# A nanobody against an Aquimarina heavy-metal-associated domain protein

The target is a heavy-metal-associated domain-containing protein from Aquimarina: MKNVIRIIILLILFSCNHIKKEKRVLIQKKGDAVMVVNIPKAACKKCQRIIEEGLQNESGVQQSILDLHTKRLSVVYTPEETSSEILGTTIEKLAKQIPCK

The starting binder is a nanobody (VHH) of 122 residues: QVQLQESGGGLVQPGGSLRLSCAASGFTGPTVAESWVRQAPGEGREWVSRIEWDSGKTYYADSVKGRFTIARDNVKNTLYLLMDSLKSDDTAVYYCAREVYYPRFDMEVLYWGQGTQVTVSS

The predicted pose of the binder on its target:
Amino acid sequence: MKNVIRIIILLILFSCNHIKKEKRVLIQKKGDAVMVVNIPKAACKKCQRIIEEGLQNESGVQQSILDLHTKRLSVVYTPEETSSEILGTTIEKLAKQIPCK
Amino acid sequence: QVQLQESGGGLVQPGGSLRLSCAASGFTGPTVAESWVRQAPGEGREWVSRIEWDSGKTYYADSVKGRFTIARDNVKNTLYLLMDSLKSDDTAVYYCAREVYYPRFDMEVLYWGQGTQVTVSS
């Protein structure tokens, strides 16, 4: 009984450890800015997809990368087209939509 | 509109000196710290130096300790990097960065400048 329960717990924990390291790198063109934001609740690929796709729809966003290991969201944007306040509001809205808690 | 604009880069001989400047404007949130970061061709960005806004405490990467000095002029709202004893390995685009905390969003935001080229070549 105890050994079976311990094996099940270990398998659950190892499933959480299968998140691959983030290999994508930021590409900042001249004139762009980079915002880096912590998203503590972003624990899974579905959360990554919701946030990254939502930001790709925003005017002025060139690139967004949510690193699932660090839970840091990086956004490359064009300051002439958007602002940190606009993107902060969008990120706040998207973070309320993610299924991870 | 927030803006960070670096200047003062150029071509210099090994052992030479440069002073980089970063003029800041349009910031409305509390600043946490300012930094210099560099990027050599074909490499990732490397952190160089940091100065905390409130305390003024400074930090340096091991590769530049004793050679580089970070300083801030609050009257001009300008960040400096004084670079002495320059080496070929210091060749890179140098960026200033400002870390701002936005309490409404409980978020830290790192702003980056445009970059200025430093080339150390004999």
């Amino acid at each position: 009984m105890k050994n079976v329960i311990r094996i099940i717990i270990l398998l659950i924990l190892f499933s959480c450890n299968h998140i691959k390291k983030e290999k994508r790198v930021l590409i900042q063109k001249k004139g762009d800015a980079v915002m880096v934001v912590n998203i503590p609740k972003a624990a899974c690929k579905k959360c990554q997809r919701i946030i990254e796709e939502g930001l790709q729809n925003e005017s002025g966003v060139q690139q967004s990368i949510l690193d699932l290991h660090t839970k840091r969201l990086s956004v490359v944007y064009t300051p002439e087209e958007t602002s940190s306040e606009i993107l902060g509001t969008t990120i706040e809205k998207l973070a309320k939509q993610i299924p991870c808690k | 509109q927030v803006q960070l604009q670096e200047s003062g880069g150029g071509l210099v001989q090994p052992g030479g000196s440069l002073r980089l400047s970063c003029a800041a404007s349009g910031f409305t949130g509390p600043t946490v710290a300012e930094s210099w970061v560099r990027q050599a061709p074909g490499e990732g960005r490397e952190w160089v130096s940091r100065i905390e806004w409130d305390s003024g405490k400074t930090y340096y990467a091991d590769s530049v300790k004793g050679r580089f000095t970070i300083a801030r002029d609050n009257v001009k709202n300008t960040l400096y990097l004084l670079m002495d004893s320059l080496k070929s390995d210091d060749t890179a685009v140098y960026y200033c960065a400002r870390e701002v905390y936005y309490p409404r969003f409980d978020m830290e935001v790192l702003y980056w400048g445009q970059g200025t080229q430093v080339t150390v070549s004999s």

The site on the target comprises a strand running from Val34 to Val37, a helical face from Ser84 to Glu92, and a loop around Gln28. The nanobody meets it mainly through CDR3, its third hypervariable loop. At the start, binder residues Val109 and Leu110 lie along the strand, Phe105 rests on the helix, and Met107 touches both, while Tyr102 and Tyr111 form hydrogen bonds to target Ser84. From the nanobody's framework, Trp112 reaches target Val34 and Arg45 reaches target Gln28.

Residues are numbered sequentially along each chain, not by an antibody scheme. All structures and binding effects here are inferred by computation, and none has been measured.

## The helical face and the strand

The first trial is F105M, in CDR3, and predicted binding goes down. Phe105 lies against target Gly88 and Glu92, where glycine's lack of a side chain leaves a shallow place on the helix. With methionine, the complex has no reliable modelled pose. A flat ring may suit this patch better than a flexible chain in the starting loop, but there are no new contacts to confirm that. The swap is dropped.

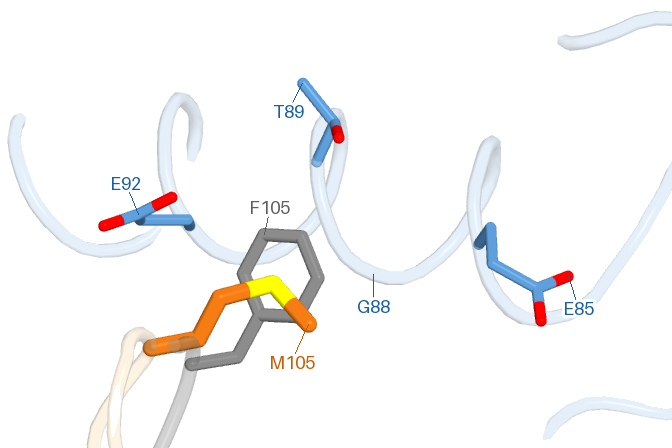
F105M beside target Glu85, Gly88, Thr89 and Glu92, with the old side chain in gray, the new one in orange and the target's residues in blue. Dashes in these pictures mark polar contacts in a single prediction; a bond that most other predictions lack is treated as absent in the text.

The next swap, L110E, is predicted to leave the binder holding the target more tightly. Leu110 simply leans on target Val36. Glu110 makes a main-chain hydrogen bond with the backbone of Val36 and a salt bridge with target Arg72. Its neighbors gain as well: Val109 now touches target Val37, and Trp112 contacts target Leu26 and pairs its backbone with that of Val34. The charge pair plausibly holds this stretch of CDR3 in register with the target's strand, as at the edge of a β-sheet. This becomes the best design so far.

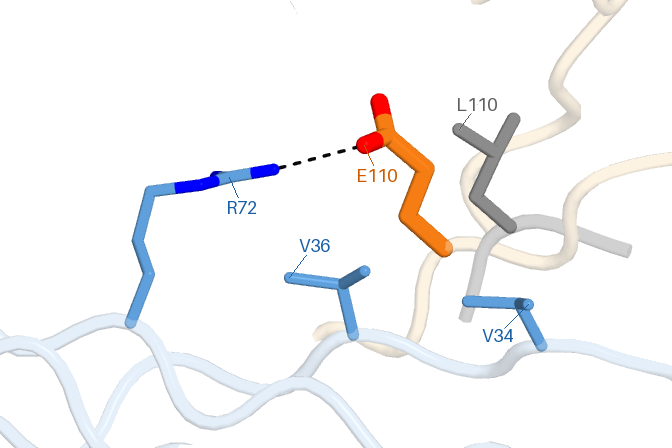
L110E with target Val34, Val36 and Arg72.

## CDR3 between strand and helix

The computed effect of M107L+Y111W on binding, judged against the best design so far, is a large reduction. Met107 by now only grazes target Gly88, whereas Tyr111 sits against target Met35 and Ser84 and hydrogen-bonds to the serine. The variant cannot be placed on the target with confidence. Tryptophan is bulkier and lacks the hydroxyl, and leucine branches where methionine is slender, so either swap could be responsible. Neither is kept.

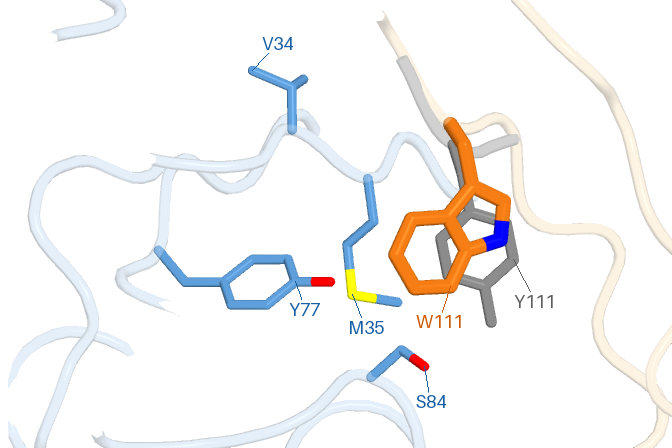
Y111W with target Val34, Met35, Tyr77 and Ser84.

When V109A+Y111P is introduced into the best design so far, modelled binding is greatly weakened. Val109 had covered target Met35 and Val37, and Tyr111 had joined Met35 to Ser84, but now no dependable pose emerges. Alanine offers less nonpolar surface, while proline removes the aromatic ring and the backbone NH and fits poorly in a strand. Both are plausible costs that this trial cannot separate, and the pair is discarded.

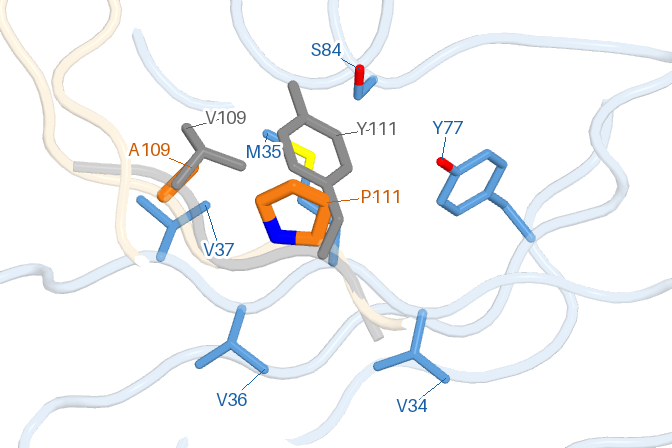
V109A+Y111P with target Val34 to Val37, Tyr77 and Ser84.

For M107Y+E108W, predicted binding goes down sharply. The original residues make only glancing contact, Met107 with target Gly88 and Glu108 with target Val36, Val37 and Asn38. With both aromatic rings present, the binder finds no convincing placement. The rings may crowd the interface or reshape the loop, since light contact does not guarantee spare room. The best design so far stands.

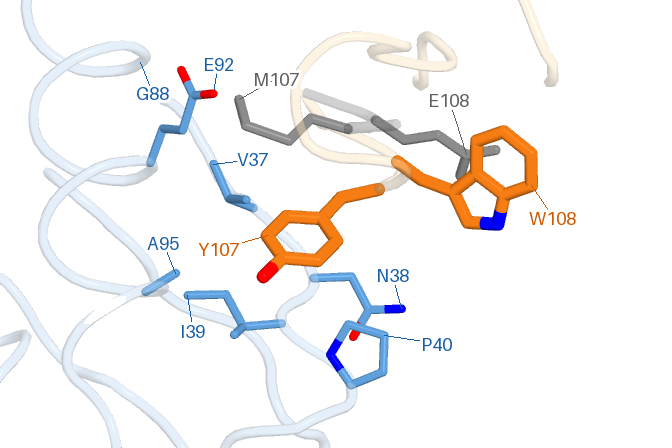
M107Y+E108W with target Val37 to Pro40, Gly88, Glu92 and Ala95.

## Around Ser84 and along the strand

Y102F is expected to leave the binder gripping the target more tightly. In the best design so far, Tyr102 has lost its starting hydrogen bond and has no consistent contact with the target. Phe102 just brushes target Ser84. Removing a hydroxyl that has no partner on the target may make the ring easier to bury, although so faint a contact explains little. The swap is carried forward alongside L110E.

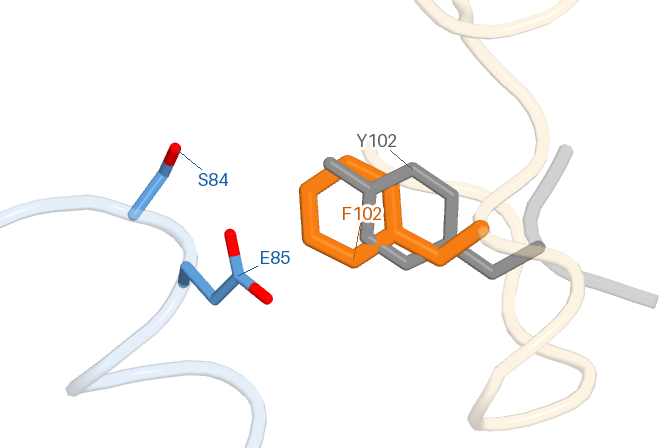
Y102F with target Ser84 and Glu85.

The predicted effect of R104Y+E110D is a large reduction in binding. Both CDR3 residues had formed salt bridges, Arg104 with target Glu85 and Glu110 with target Arg72, and the variant has no trustworthy pose. Tyrosine removes the positive charge. Aspartate keeps the negative one but is a methylene shorter, perhaps too short to reach Arg72 while the backbone stays paired with target Val36. The loss cannot be assigned to either swap, and both are dropped.

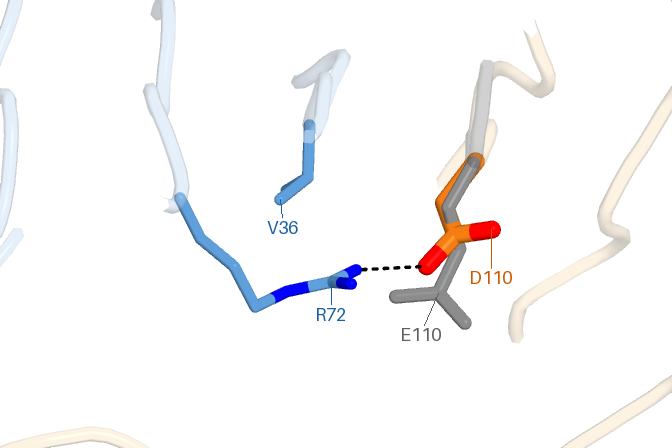
E110D with target Val36 and Arg72.

When V109M is introduced, computed binding is weakened. Methionine lies on target Met35 and Val37 just as valine does, so the contacts do not account for the difference. Valine's β-branched side chain favors an extended backbone and has little freedom to lose on binding, which may matter beside a strand. Val109 stays.

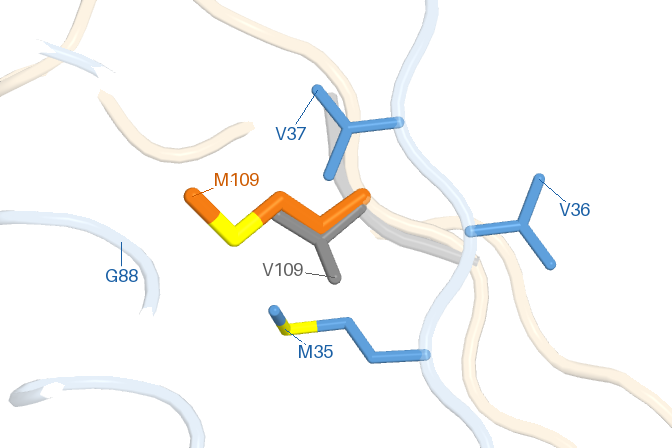
V109M with target Met35, Val36, Val37 and Gly88.

With E108L+Y111H, predicted binding goes up. Leu108 skims target Val36 and Val37, much as the glutamate did. His111 gives up the tyrosine's hydrogen bond and close contact with target Ser84, and only lightly touches Val34, Tyr77 and Ser84. These contacts offer no clear reason for a gain. Removing a charge beside the valines could help, as could a smaller ring at position 111, but neither effect is isolated. Both swaps enter the best design so far.

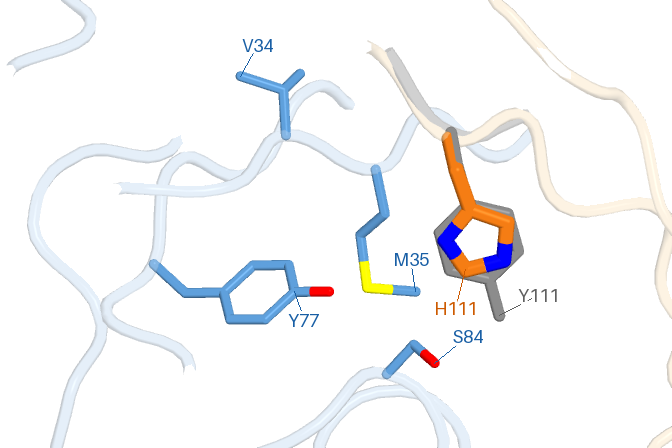
Y111H with target Val34, Met35, Tyr77 and Ser84.

E34M+L108E is predicted to leave the binder holding the target far less tightly. The binder's position 34, in CDR1, makes no lasting contact with the target as either residue, and position 108 still only skims target Val36 and Val37. His111 even gains a hydrogen bond and closer contact with target Ser84, so the interface does not explain the loss. The restored charge at 108 may be unfavorable, or the CDR1 swap may alter how CDR3 is supported. Neither is retained.

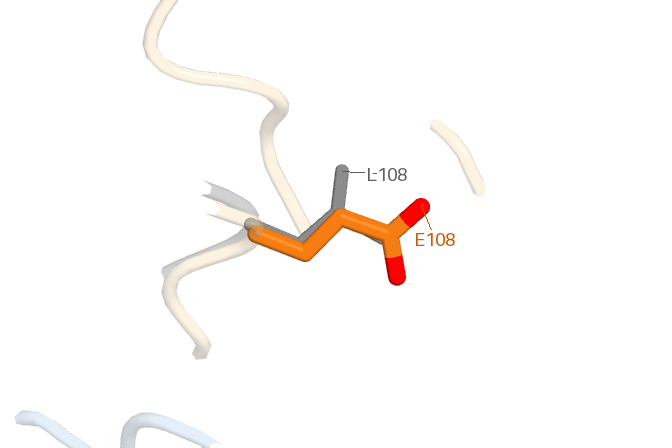
L108E, with no target residue close enough to be drawn.

The modelled effect of F105S+H111Y on binding is a large reduction. Phe105 had spread over target Gly88, Thr89 and Glu92, whereas the small, polar serine scarcely reaches Glu92. Tyr111 settles against target Ser84, and Phe102, which had come to rest on that serine, loses the contact. Uncovering the helix is a plausible cost, but the return of tyrosine may also contribute. The pair is set aside.

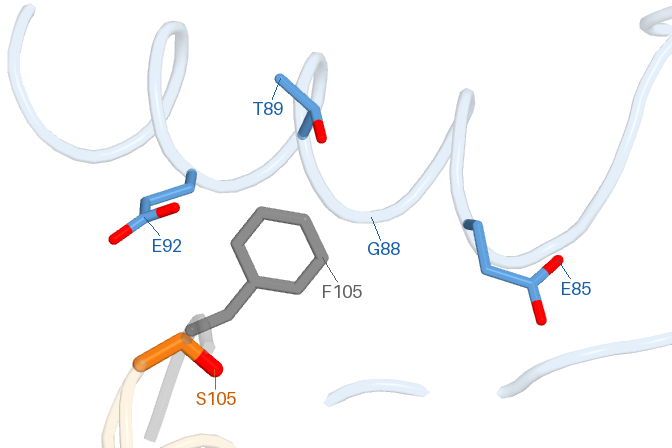
F105S with target Glu85, Gly88, Thr89 and Glu92.

## The base of CDR3

When E110L is introduced into the best design so far, predicted binding is greatly weakened. The salt bridge to target Arg72 and the backbone hydrogen bond to target Val36 both disappear, leaving leucine in marginal contact with Val34. Leucine has the same backbone groups as glutamate, so this reversal suggests that the side chain helps position the main chain for pairing. Glu110 stays.

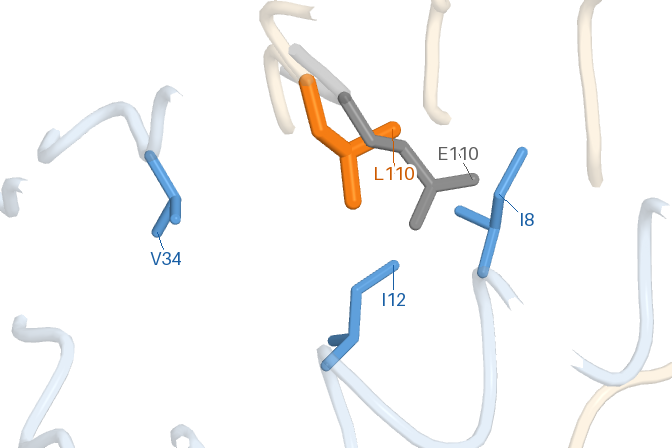
E110L, with the old binder laid onto the new pose, near target Ile8, Ile12 and Val34.

For H111W, computed binding goes down steeply. Histidine's light touch on target Val34, Tyr77 and Ser84 gives way to an indole pressed against Ser84, and Phe102 loses its own contact with that residue. The same exchange accompanied the return of tyrosine, which suggests that a large ring at 111 competes with Phe102 for this part of the helix. The swap is not kept.

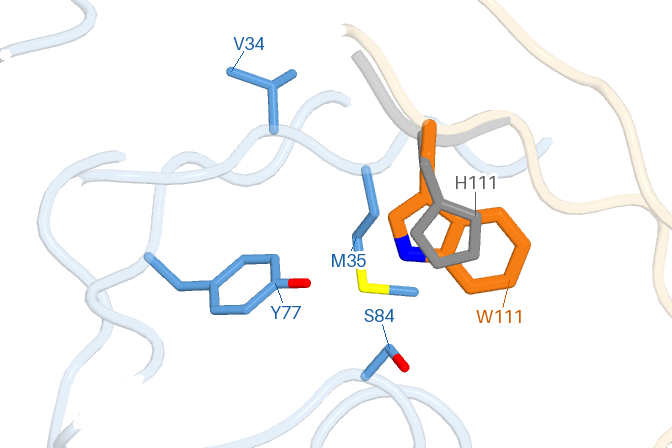
H111W with target Val34, Met35, Tyr77 and Ser84.

H111R is expected to leave the binder attached less tightly. Arginine lies against target Met35 in place of histidine's faint contacts between strand and helix. A long, charged chain may suit this partly nonpolar junction less well than a compact ring, although the predicted penalty is smaller than tryptophan's. His111 remains.

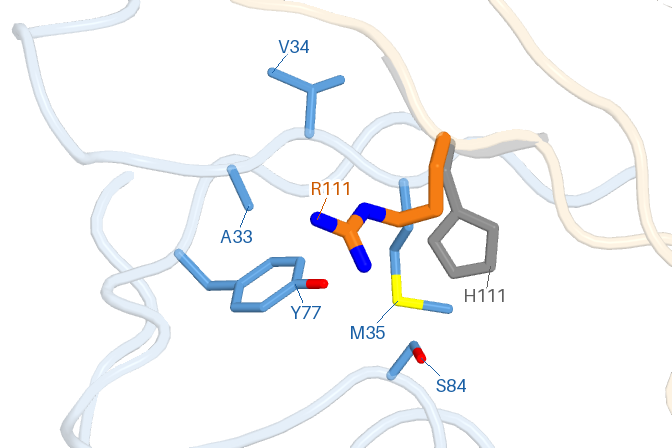
H111R with target Ala33, Val34, Met35, Tyr77 and Ser84.

## The helical face and the Arg72 contact

The predicted effect of E99V+F105M, judged against the best design so far, is an improvement in binding. Position 99, early in CDR3, has no stable target contact before or after. Met105 covers target Gly88 and Glu92 but lacks the phenylalanine's contact with Thr89. Elsewhere the fit becomes closer, with Met107 now against target Val37 and Glu92, and Glu110 against target Val36.

F105M alone was unfavorable in the starting design, so its setting appears to matter. Val99 may reshape the loop or outweigh a cost of methionine, or the swaps adopted in between may have changed what position 105 needs. The trial does not distinguish these readings. Both swaps are carried forward.

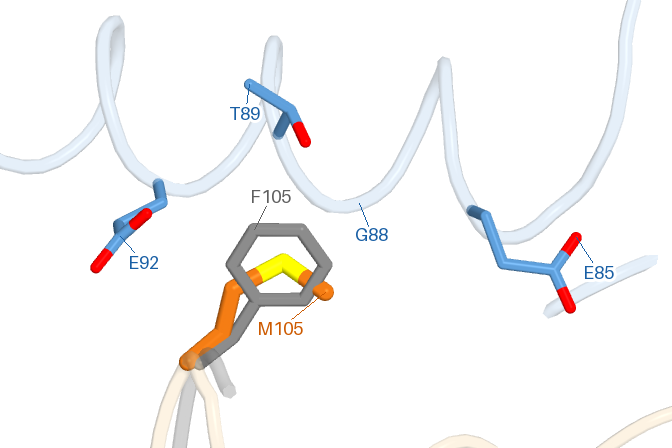
F105M with target Glu85, Gly88, Thr89 and Glu92.

When E110H is introduced, modelled binding is weakened. Histidine preserves the backbone hydrogen bond and the close contact with target Val36, but forms no salt bridge to Arg72. Met107 also loses target Val37, and His111 loses a hydrogen bond it has by now formed with target Ser84. Backbone pairing can therefore survive without glutamate, while the charge pair appears to add something further. The swap is dropped.

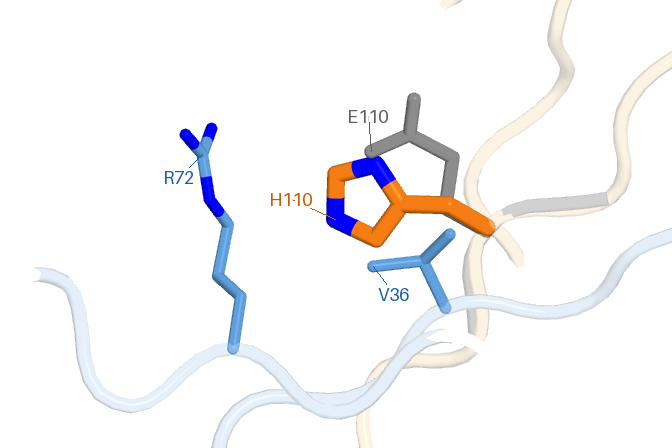
E110H with target Val36 and Arg72.

With E110L, now tried in the design carrying Val99 and Met105, predicted binding again falls sharply. Where glutamate engaged both target Val36 and Arg72, the leucine variant yields no credible pose. The closer fit elsewhere in CDR3 apparently cannot replace this anchor, and Glu110 is retained.

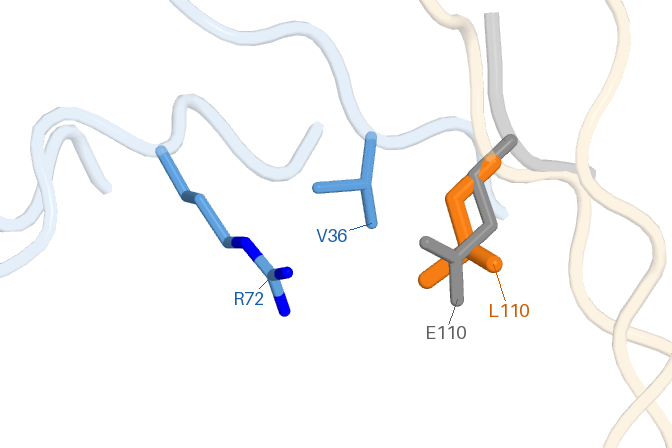
E110L with target Val36 and Arg72.

R104K is predicted to leave the binder holding the target about as tightly. In this design Arg104 hydrogen-bonds to target Thr89 instead of pairing with Glu85, and lysine merely grazes target Glu92. That hydrogen bond seems dispensable, at least when a positive charge remains near the acidic helix. With no clear gain, Arg104 stays.

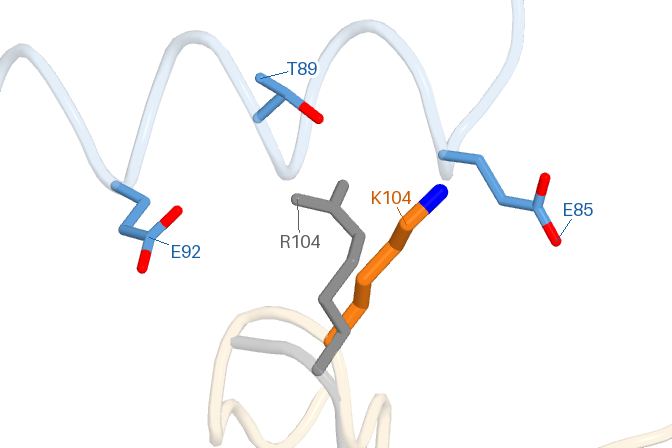
R104K with target Glu85, Thr89 and Glu92.

## The interface as a whole

The best design overall carries E99V+Y102F+F105M+E108L+L110E+Y111H. Its interface is modelled with confidence, and its predicted binding is far better than that of the starting nanobody.

Its sequence is: QVQLQESGGGLVQPGGSLRLSCAASGFTGPTVAESWVRQAPGEGREWVSRIEWDSGKTYYADSVKGRFTIARDNVKNTLYLLMDSLKSDDTAVYYCARVVYFPRMDMLVEHWGQGTQVTVSS

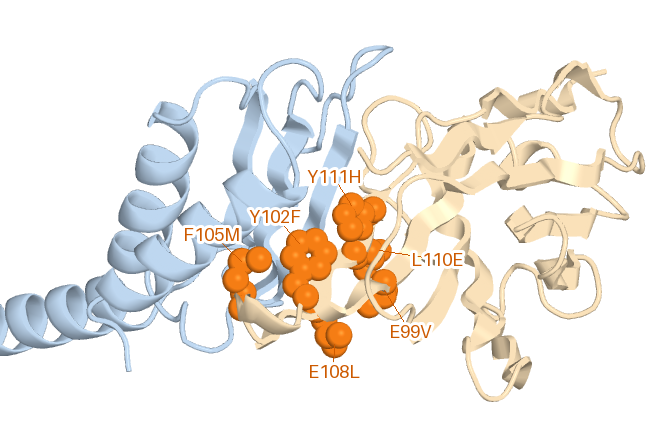
The whole final complex, with the target in pale blue, the binder in pale orange and the side chains that differ from the start as orange spheres.

The predictions favor a binder that pairs its backbone with the target's strand, Glu110 with target Val36 and Trp112 with target Val34. The clearest preference is for glutamate at 110, within reach of target Arg72. Beside it, compact Val109 suits target Met35 and Val37 better than methionine does. Leucine at 108 is part of the favored combination, though it was never tested alone.

Around target Ser84, the predictions favor phenylalanine at 102 together with the small polar ring of histidine at 111. Over target Gly88 and Glu92, the favored designs have a sizeable nonpolar residue at 105, phenylalanine at first and methionine once Val99 is present, and they keep methionine at 107. Position 104 accepts arginine or lysine. The framework completes the modelled interface, with Arg45, Gly113 and Gln114 on the target's Leu26 to Asp32 loop and Gln1 on target Pro79, but no trial tests these contacts.

The single swaps to avoid, on these predictions, are leucine or histidine at 110, tryptophan or arginine at 111, and methionine at 109. Aspartate at 110, proline at 111, alanine at 109, serine at 105 and aromatic rings at 107 and 108 also call for caution, although each was seen only as half of an unfavorable pair.